A phenylalanine on a strand of the target, a blue-light sensor of the FAD-using (BLUF) family from Roseobacteraceae, lay at the centre of the site, between a tryptophan-bearing loop and the face of a helix. The starting design was a 75-residue minibinder.

Target sequence: MQWLVYLSEARVGPKSADAAQIYLTARKRNRELGLTGYLHRENGCFLHYVEGPAEGLETLLVSLRRDWRHQNMQIFGRGPLKSRRFPDWDMAFTETPDASFAMWLGVSAGDGPCAQALAEASSETVLAFFDSLRDAG

Starting binder sequence: NDPRHRMMPSFTRYMIEVIPILLGELIARARSGLASGDFVAEVARIEADFEDALRDRRGLDDRLESIFQRIVALQ

All structures and effects on binding came from computation, and nothing was tested in the laboratory. In the starting complex, the binder's N-terminal loop ran along target residues D88 to F93, its first helix crossed target Y23 and F93 towards K15, and its third helix rested on target A17 to R27. Each variant was made from, and compared with, the best design so far, called the reference.

The first variant was P3E/R6Q/F68V. In the binder's loop, P3 grazed target D88 and R6 lay against target W89, while F68 in the third helix covered target A17, A20, Q21 and L24. The changes were predicted to weaken binding. E3 made no steady contact, Q6 hardly reached the tryptophan, and V68 kept only target L24. Valine was probably too small to cover that helix face, although the loop changes may have contributed.

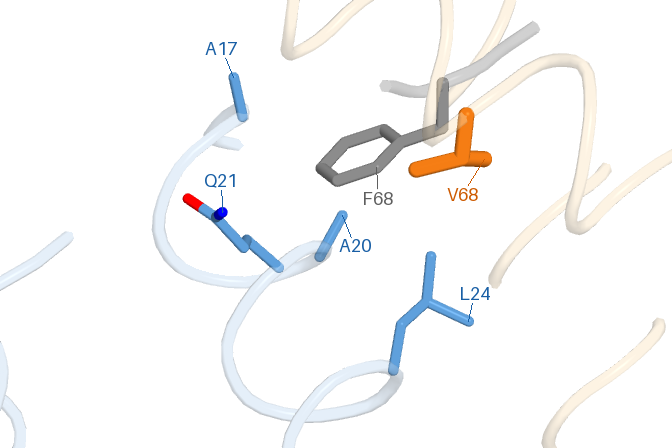
F68V beside target A17, A20, Q21 and L24, with the old side chain in gray, the new one in orange and target residues in blue. These views use one predicted model apiece and draw its polar contacts as dashes; a bond that most other predictions lack is treated as absent in the text.

R4N/M8W altered two loop positions. R4 had rested on target D88, near the like-charged R84, and paired its backbone with that of target D90. M8 had packed against target W89, A92 and F93, with a backbone hydrogen bond to target Y23. Predicted binding was reduced. The binder shifted, neither new residue held a steady contact, and binder H5 lost its hold on target R27 and R31. Tryptophan may have been too bulky to fit beside the strand.

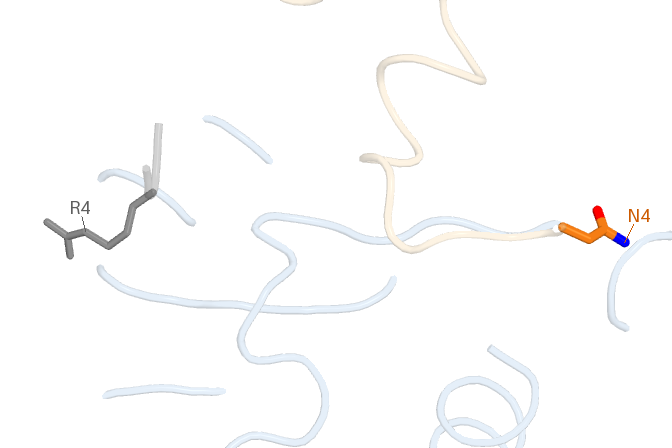
R4N, with the old binder laid onto the new pose and no target residue near enough to draw.

R4Q/R13Y replaced the same loop arginine together with R13 of the first helix, which formed a salt bridge with target D98. The pair was predicted to diminish binding sharply. No reliable pose emerged, so new contacts could not be read. Removing two positive charges next to target aspartates was a plausible cause.

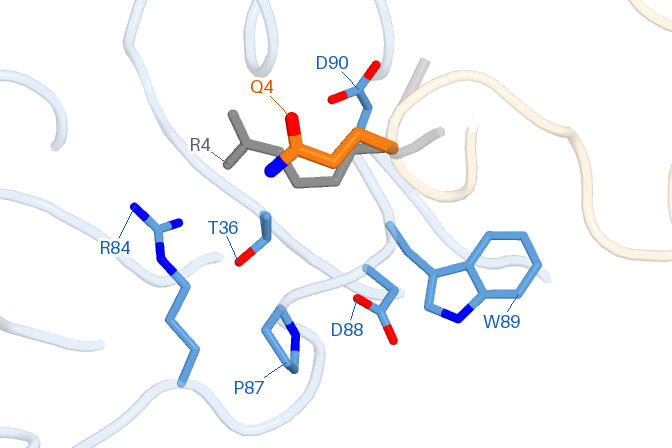
R4Q near target R84, D88, W89 and D90.

F11I/M15L/E17P fell within the first helix. F11 had sat against target A20, Y23, L24 and F93, M15 had brushed target A20 and L24, and E17 had formed a salt bridge with target K15. Predicted binding was greatly reduced, and the binder could not be placed with confidence. Proline lacks the backbone NH that a helix needs, and isoleucine lacks a flat aromatic face, so either could have been responsible.

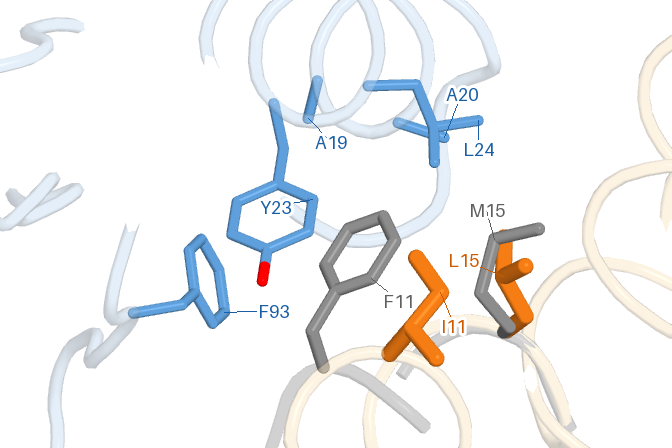
F11I and M15L laid onto the earlier pose, near target A20, Y23, L24 and F93.

M8N/S66R exchanged the methionine lying on target W89, A92 and F93, and a third-helix serine with no steady target contact. This variant was predicted to strengthen binding and became the reference. N8 still packed against target W89 and A92 and added a hydrogen bond to the backbone of target F93, while binder S10 gave up its own bond to that backbone. R66 stayed clear of the target. A compact amide able to bond to the strand was the likelier source of the gain, although it was not tested alone.

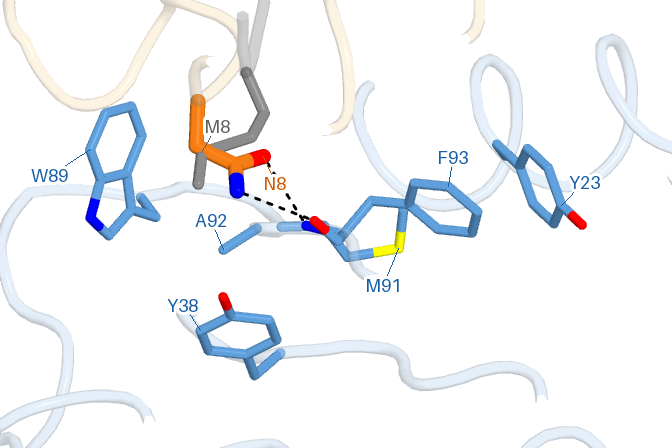
M8N among target Y23, W89, A92 and F93.

In M7F/P20G, the loop methionine had been lying against target R27, and the first-helix proline had no lasting contact. Predicted binding was improved, and both changes were carried forward. F7 reached target L24 as well as R27, and binder R4 gained a salt bridge with target D90. An aromatic ring suits both a leucine and the long, flat-ended side chain of an arginine, which may explain the result. G20 made no steady contact, but removing the proline could have relaxed the helix.

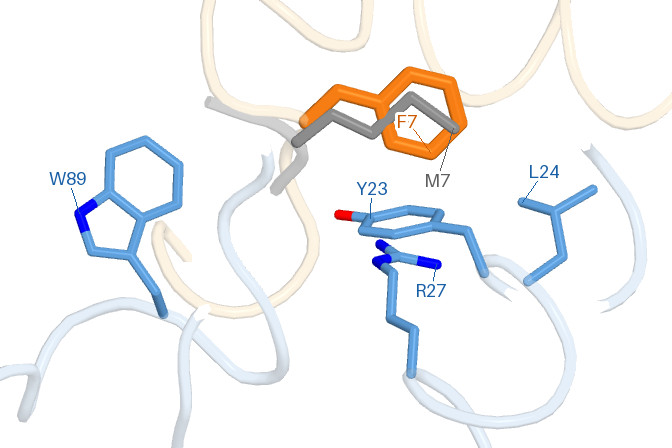
M7F beside target Y23, L24, R27 and W89.

L22F/E65Q/Q69M involved the first and third helices. L22 had touched target A17, E65 had packed on target L24 and formed a salt bridge with target R27, and Q69 had hydrogen-bonded to target Q21. The combination was predicted to weaken binding. F22 extended to target S16, but Q65 kept only the leucine contact and M69 had no steady partner. The extra packing apparently did not repay the lost polar interactions.

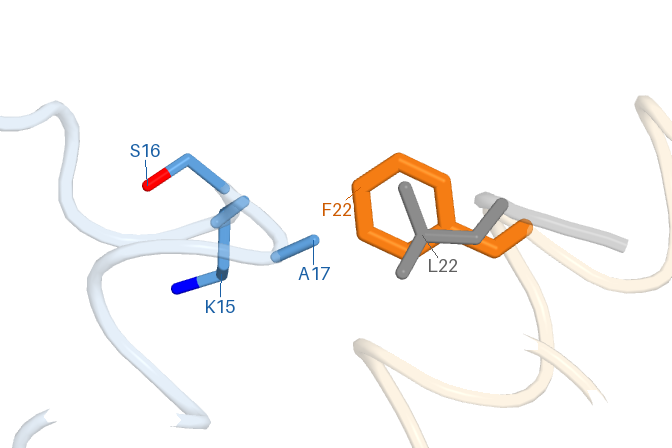
L22F next to target K15, S16 and A17.

F11L/Y14F/V18Q changed successive turns of the first helix. F11 had contacted target Y23, L24 and F93, and V18 had touched target K15. Y14 had packed against target P14, K15, A20 and F93 and hydrogen-bonded to the P14 backbone. A large drop in binding was predicted. L11 lost target L24, F14 moved towards target A19 and R41, and Q18 lay on target A20 instead of K15. Without the tyrosine hydroxyl and the ring at position 11, the helix probably sat less securely.

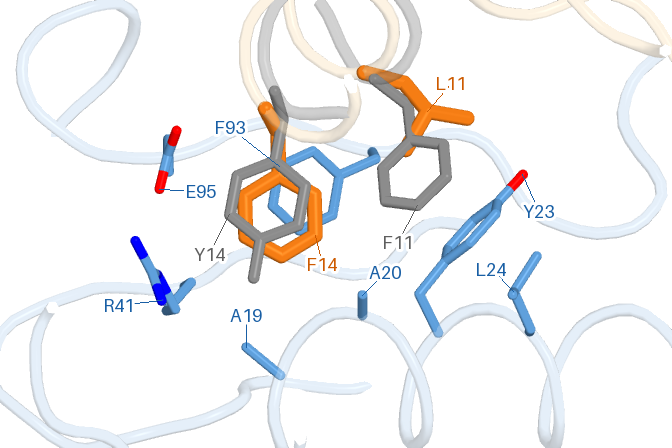
Y14F and F11L near target A19, A20, Y23, L24, R41 and F93.

R6A/D62E/Q75N changed residues with little part in the interface. R6 now only skimmed target R27 and W89, D62 in the third helix had no steady contact, and the C-terminal Q75 grazed target A17. The set was predicted to boost binding and was adopted as the reference. The backbone of A6 formed a hydrogen bond with target R27, while E62 and N75 stayed off the target. A small, uncharged residue may have let the loop approach that arginine, though the three changes were not separated.

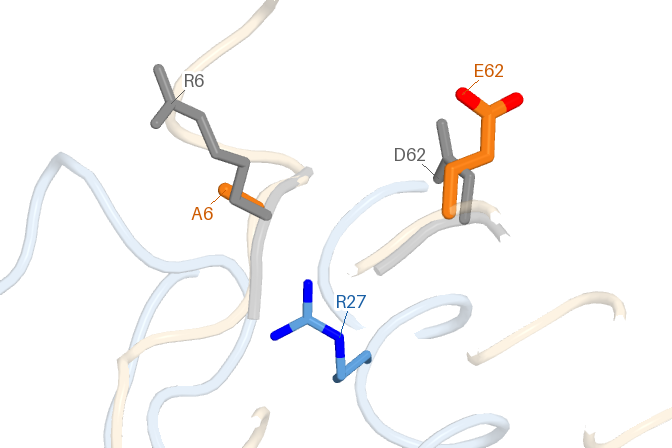
R6A and D62E, with target R27.

E17D/V18A shortened two first-helix side chains that met target K15, E17 through a salt bridge and V18 through packing. Predicted binding was reduced. Both interactions survived, and the only loss was the contact between binder M15 and target A20. The contacts did not readily explain this result, although aspartate is generally a poorer helix former than glutamate.

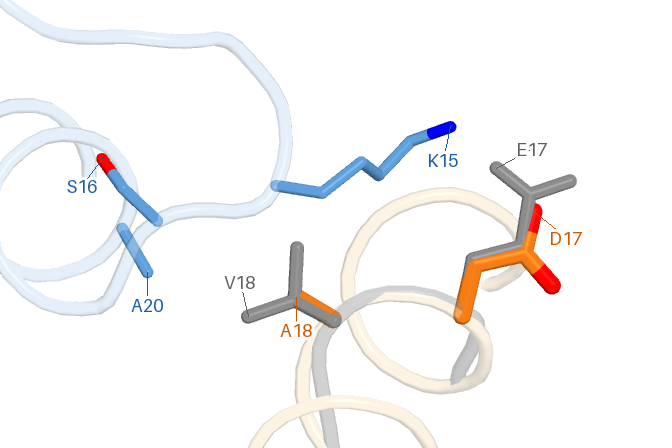
V18A and E17D near target K15, S16 and A20.

F11S/F68A replaced two rings, F11 on target Y23, L24, R27 and F93, and F68 on target A17, A20, Q21 and L24. These changes were predicted to weaken binding severely. The binder moved, S11 hydrogen-bonded to the backbone of target F93, and A68 retained only target L24. Binder R4 also lost its backbone pairing with target D90. The new hydrogen bond seemed a poor substitute for so much nonpolar packing.

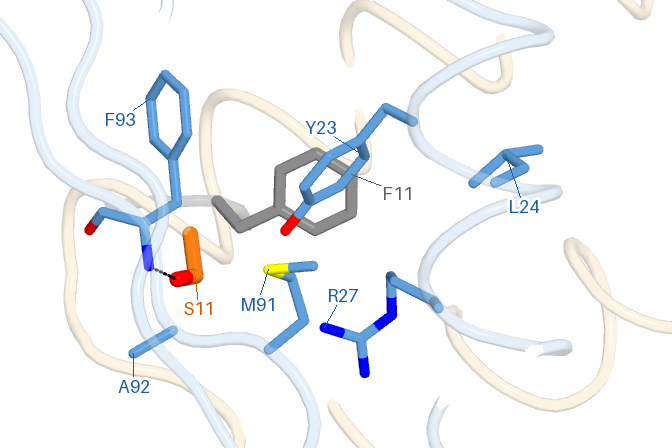
F11S amid target Y23, L24, R27 and F93.

In S10P/L60R, the first-helix serine had lightly touched target F93, T94 and D98, and the third-helix leucine had no steady target contact. Predicted binding was much reduced. P10 remained peripheral and R60 did not engage the target, but binder A6 and F11 both lost target R27. The cause was probably indirect, such as proline reshaping the start of the helix or arginine disturbing the binder's own packing.

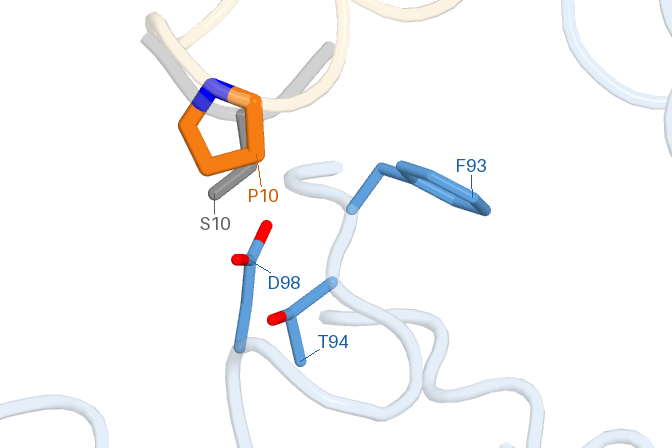
S10P beside target F93, T94 and D98.

E17D/L22W/F68Y altered the salt bridge to target K15, the leucine on target A17 and the ring covering target A17 to L24. The variant was predicted to diminish binding substantially. D17 kept the salt bridge and W22 still touched target A17. Y68 hydrogen-bonded to the backbone of target A17 and Q21 but no longer packed on the alanine. With so much retained, the size of the loss was unexplained, though crowding by two larger side chains was possible.

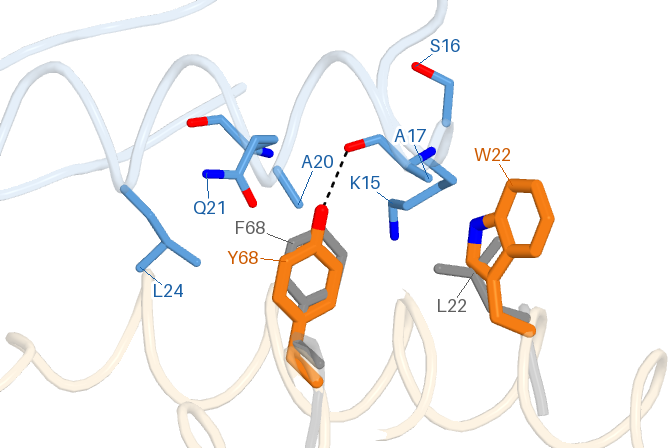
F68Y and L22W along target S16, A17, A20, Q21 and L24.

A6I/F11P replaced the loop alanine whose backbone bonded to target R27, and the ring set against target Y23, L24, R27 and F93. Predicted binding fell steeply. The pose changed, leaving I6 in faint contact with target W89 and P11 with target F93, and binder R4 came away from target D88 and D90. Proline probably both emptied the central contact and distorted the helix.

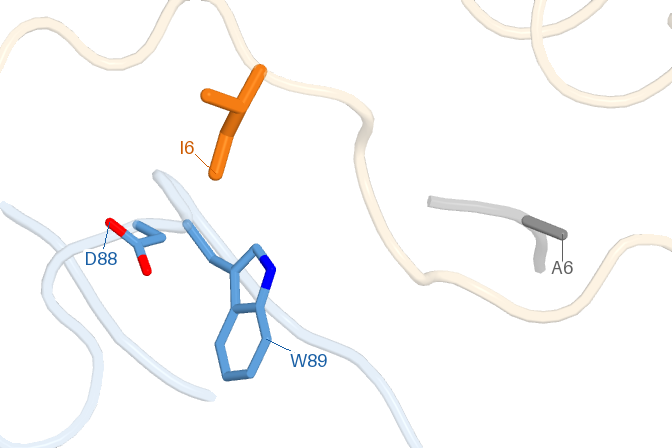
A6I near target D88 and W89, with the old binder laid onto the new pose.

A6M/F11Y changed the same positions, again involving the backbone bond to target R27 and the central aromatic contact. It was predicted to weaken binding. M6 lost the hydrogen bond. Y11 kept target Y23 and F93 and bonded to the backbone of target A20, but gave up target L24 and R27. Accommodating the hydroxyl may have displaced the ring, and methionine may have held the loop away from the arginine.

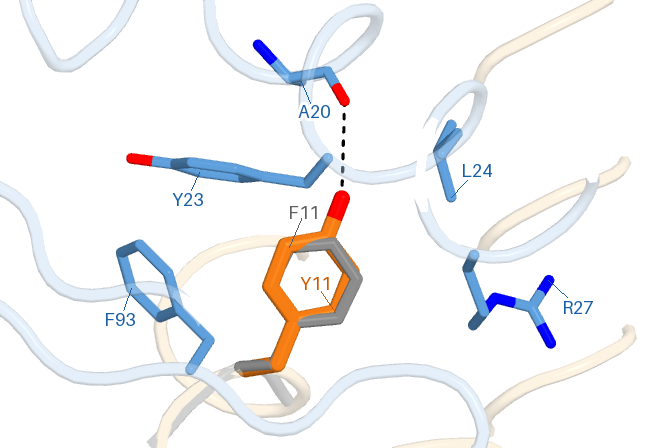
F11Y among target A20, Y23, L24, R27 and F93.

F7Y/F68I exchanged the loop ring on target L24 and R27 and the third-helix ring on target A17, A20, Q21 and L24. Predicted binding was reduced. Y7 kept only the arginine, and I68 made just glancing contact with target A20 and L24. As with valine and alanine, an aliphatic side chain at position 68 appeared unable to span the surface that phenylalanine covered.

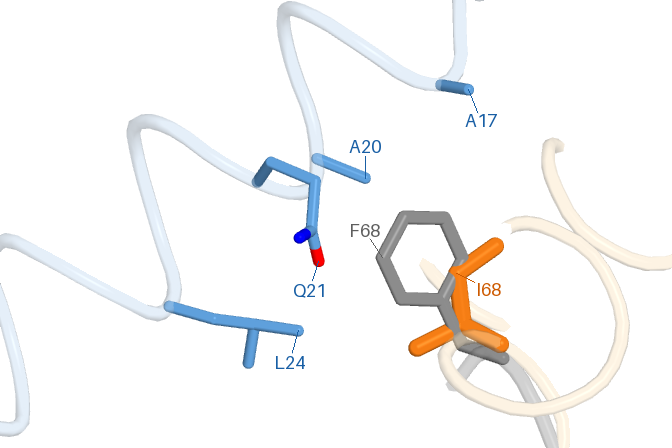
F68I facing target A17, A20, Q21 and L24.

E17R/E65L removed two glutamates, one paired with target K15 and the other now only packed on target L24. The changes were predicted to weaken binding markedly. L65 kept the leucine contact. R17 found a salt bridge with target E95 but sat close to the like-charged K15, and the binder's loop lost hydrogen bonds to target D90 and R27. Repulsion by the lysine was a likely contributor.

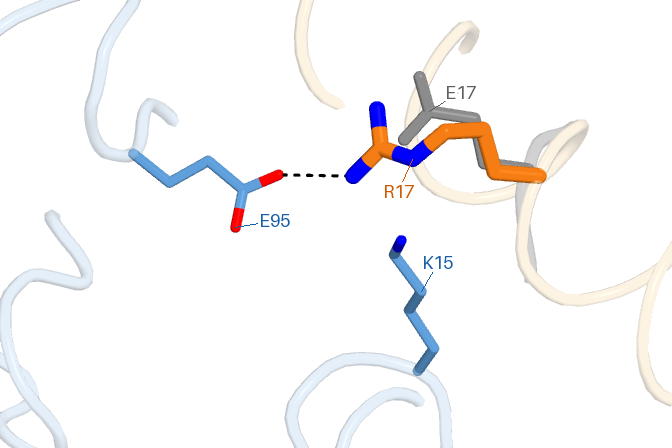
E17R with target K15 and E95.

In R4E/F68Y, the arginine had packed against target T36 and D88 and held target D90 by backbone pairing and a salt bridge, while F68 had covered target A17, A20, Q21 and L24. Predicted binding was greatly reduced. E4 only skimmed target R31 and D90. Y68 kept its packing and added hydrogen bonds to target A17 and Q21, although binder Q69 lost its bond to that glutamine. A negative charge beside the target's aspartates was the more evident problem, but both variants containing Y68 fared poorly.

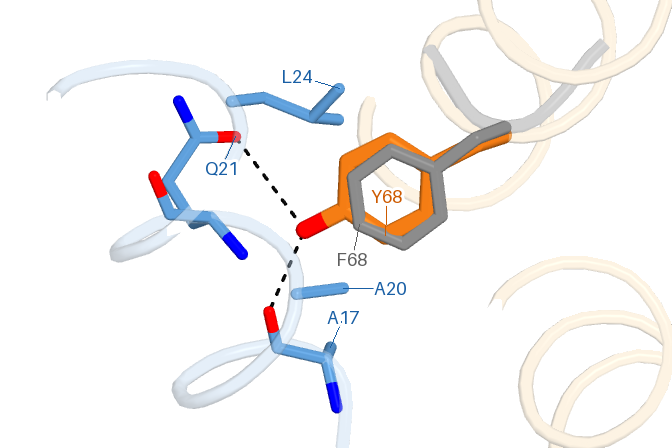
F68Y against target A17, A20, Q21 and L24.

The best design overall combined M8N/S66R, M7F/P20G and R6A/D62E/Q75N. It was predicted to bind far more strongly than the starting design, with a confidently modelled interface.

Final binder sequence: NDPRHAFNPSFTRYMIEVIGILLGELIARARSGLASGDFVAEVARIEADFEDALRDRRGLDERLERIFQRIVALN

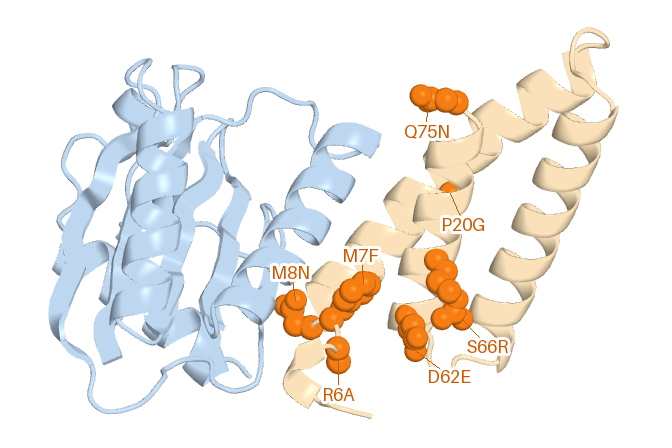
The final complex, with the target in pale blue, the binder in pale orange and side chains that differ from the start as orange spheres.

Because changes always came in groups, preferences at single positions remained inferences. The predictions favored a nonpolar centre with phenylalanine at three binder positions: F11 against target Y23, L24 and F93, F68 across target A17 to L24, and F7 on target L24 and R27. Every variant that put a smaller residue or a tyrosine in place of one of these rings was predicted to bind less well.

Around that centre, the predictions favored R4 at target D88 and D90, a small residue at position 6 near target R27, and asparagine at position 8 to bond with the backbone of target F93. Binder Y14 at the backbone of target P14, E17 at target K15, R13 at target D98 and Q69 at target Q21 completed the polar rim. They argued against losing the arginine at position 4, placing a positive charge beside target K15, adding bulk at positions 8 and 22, and introducing proline into the contact face of the first helix.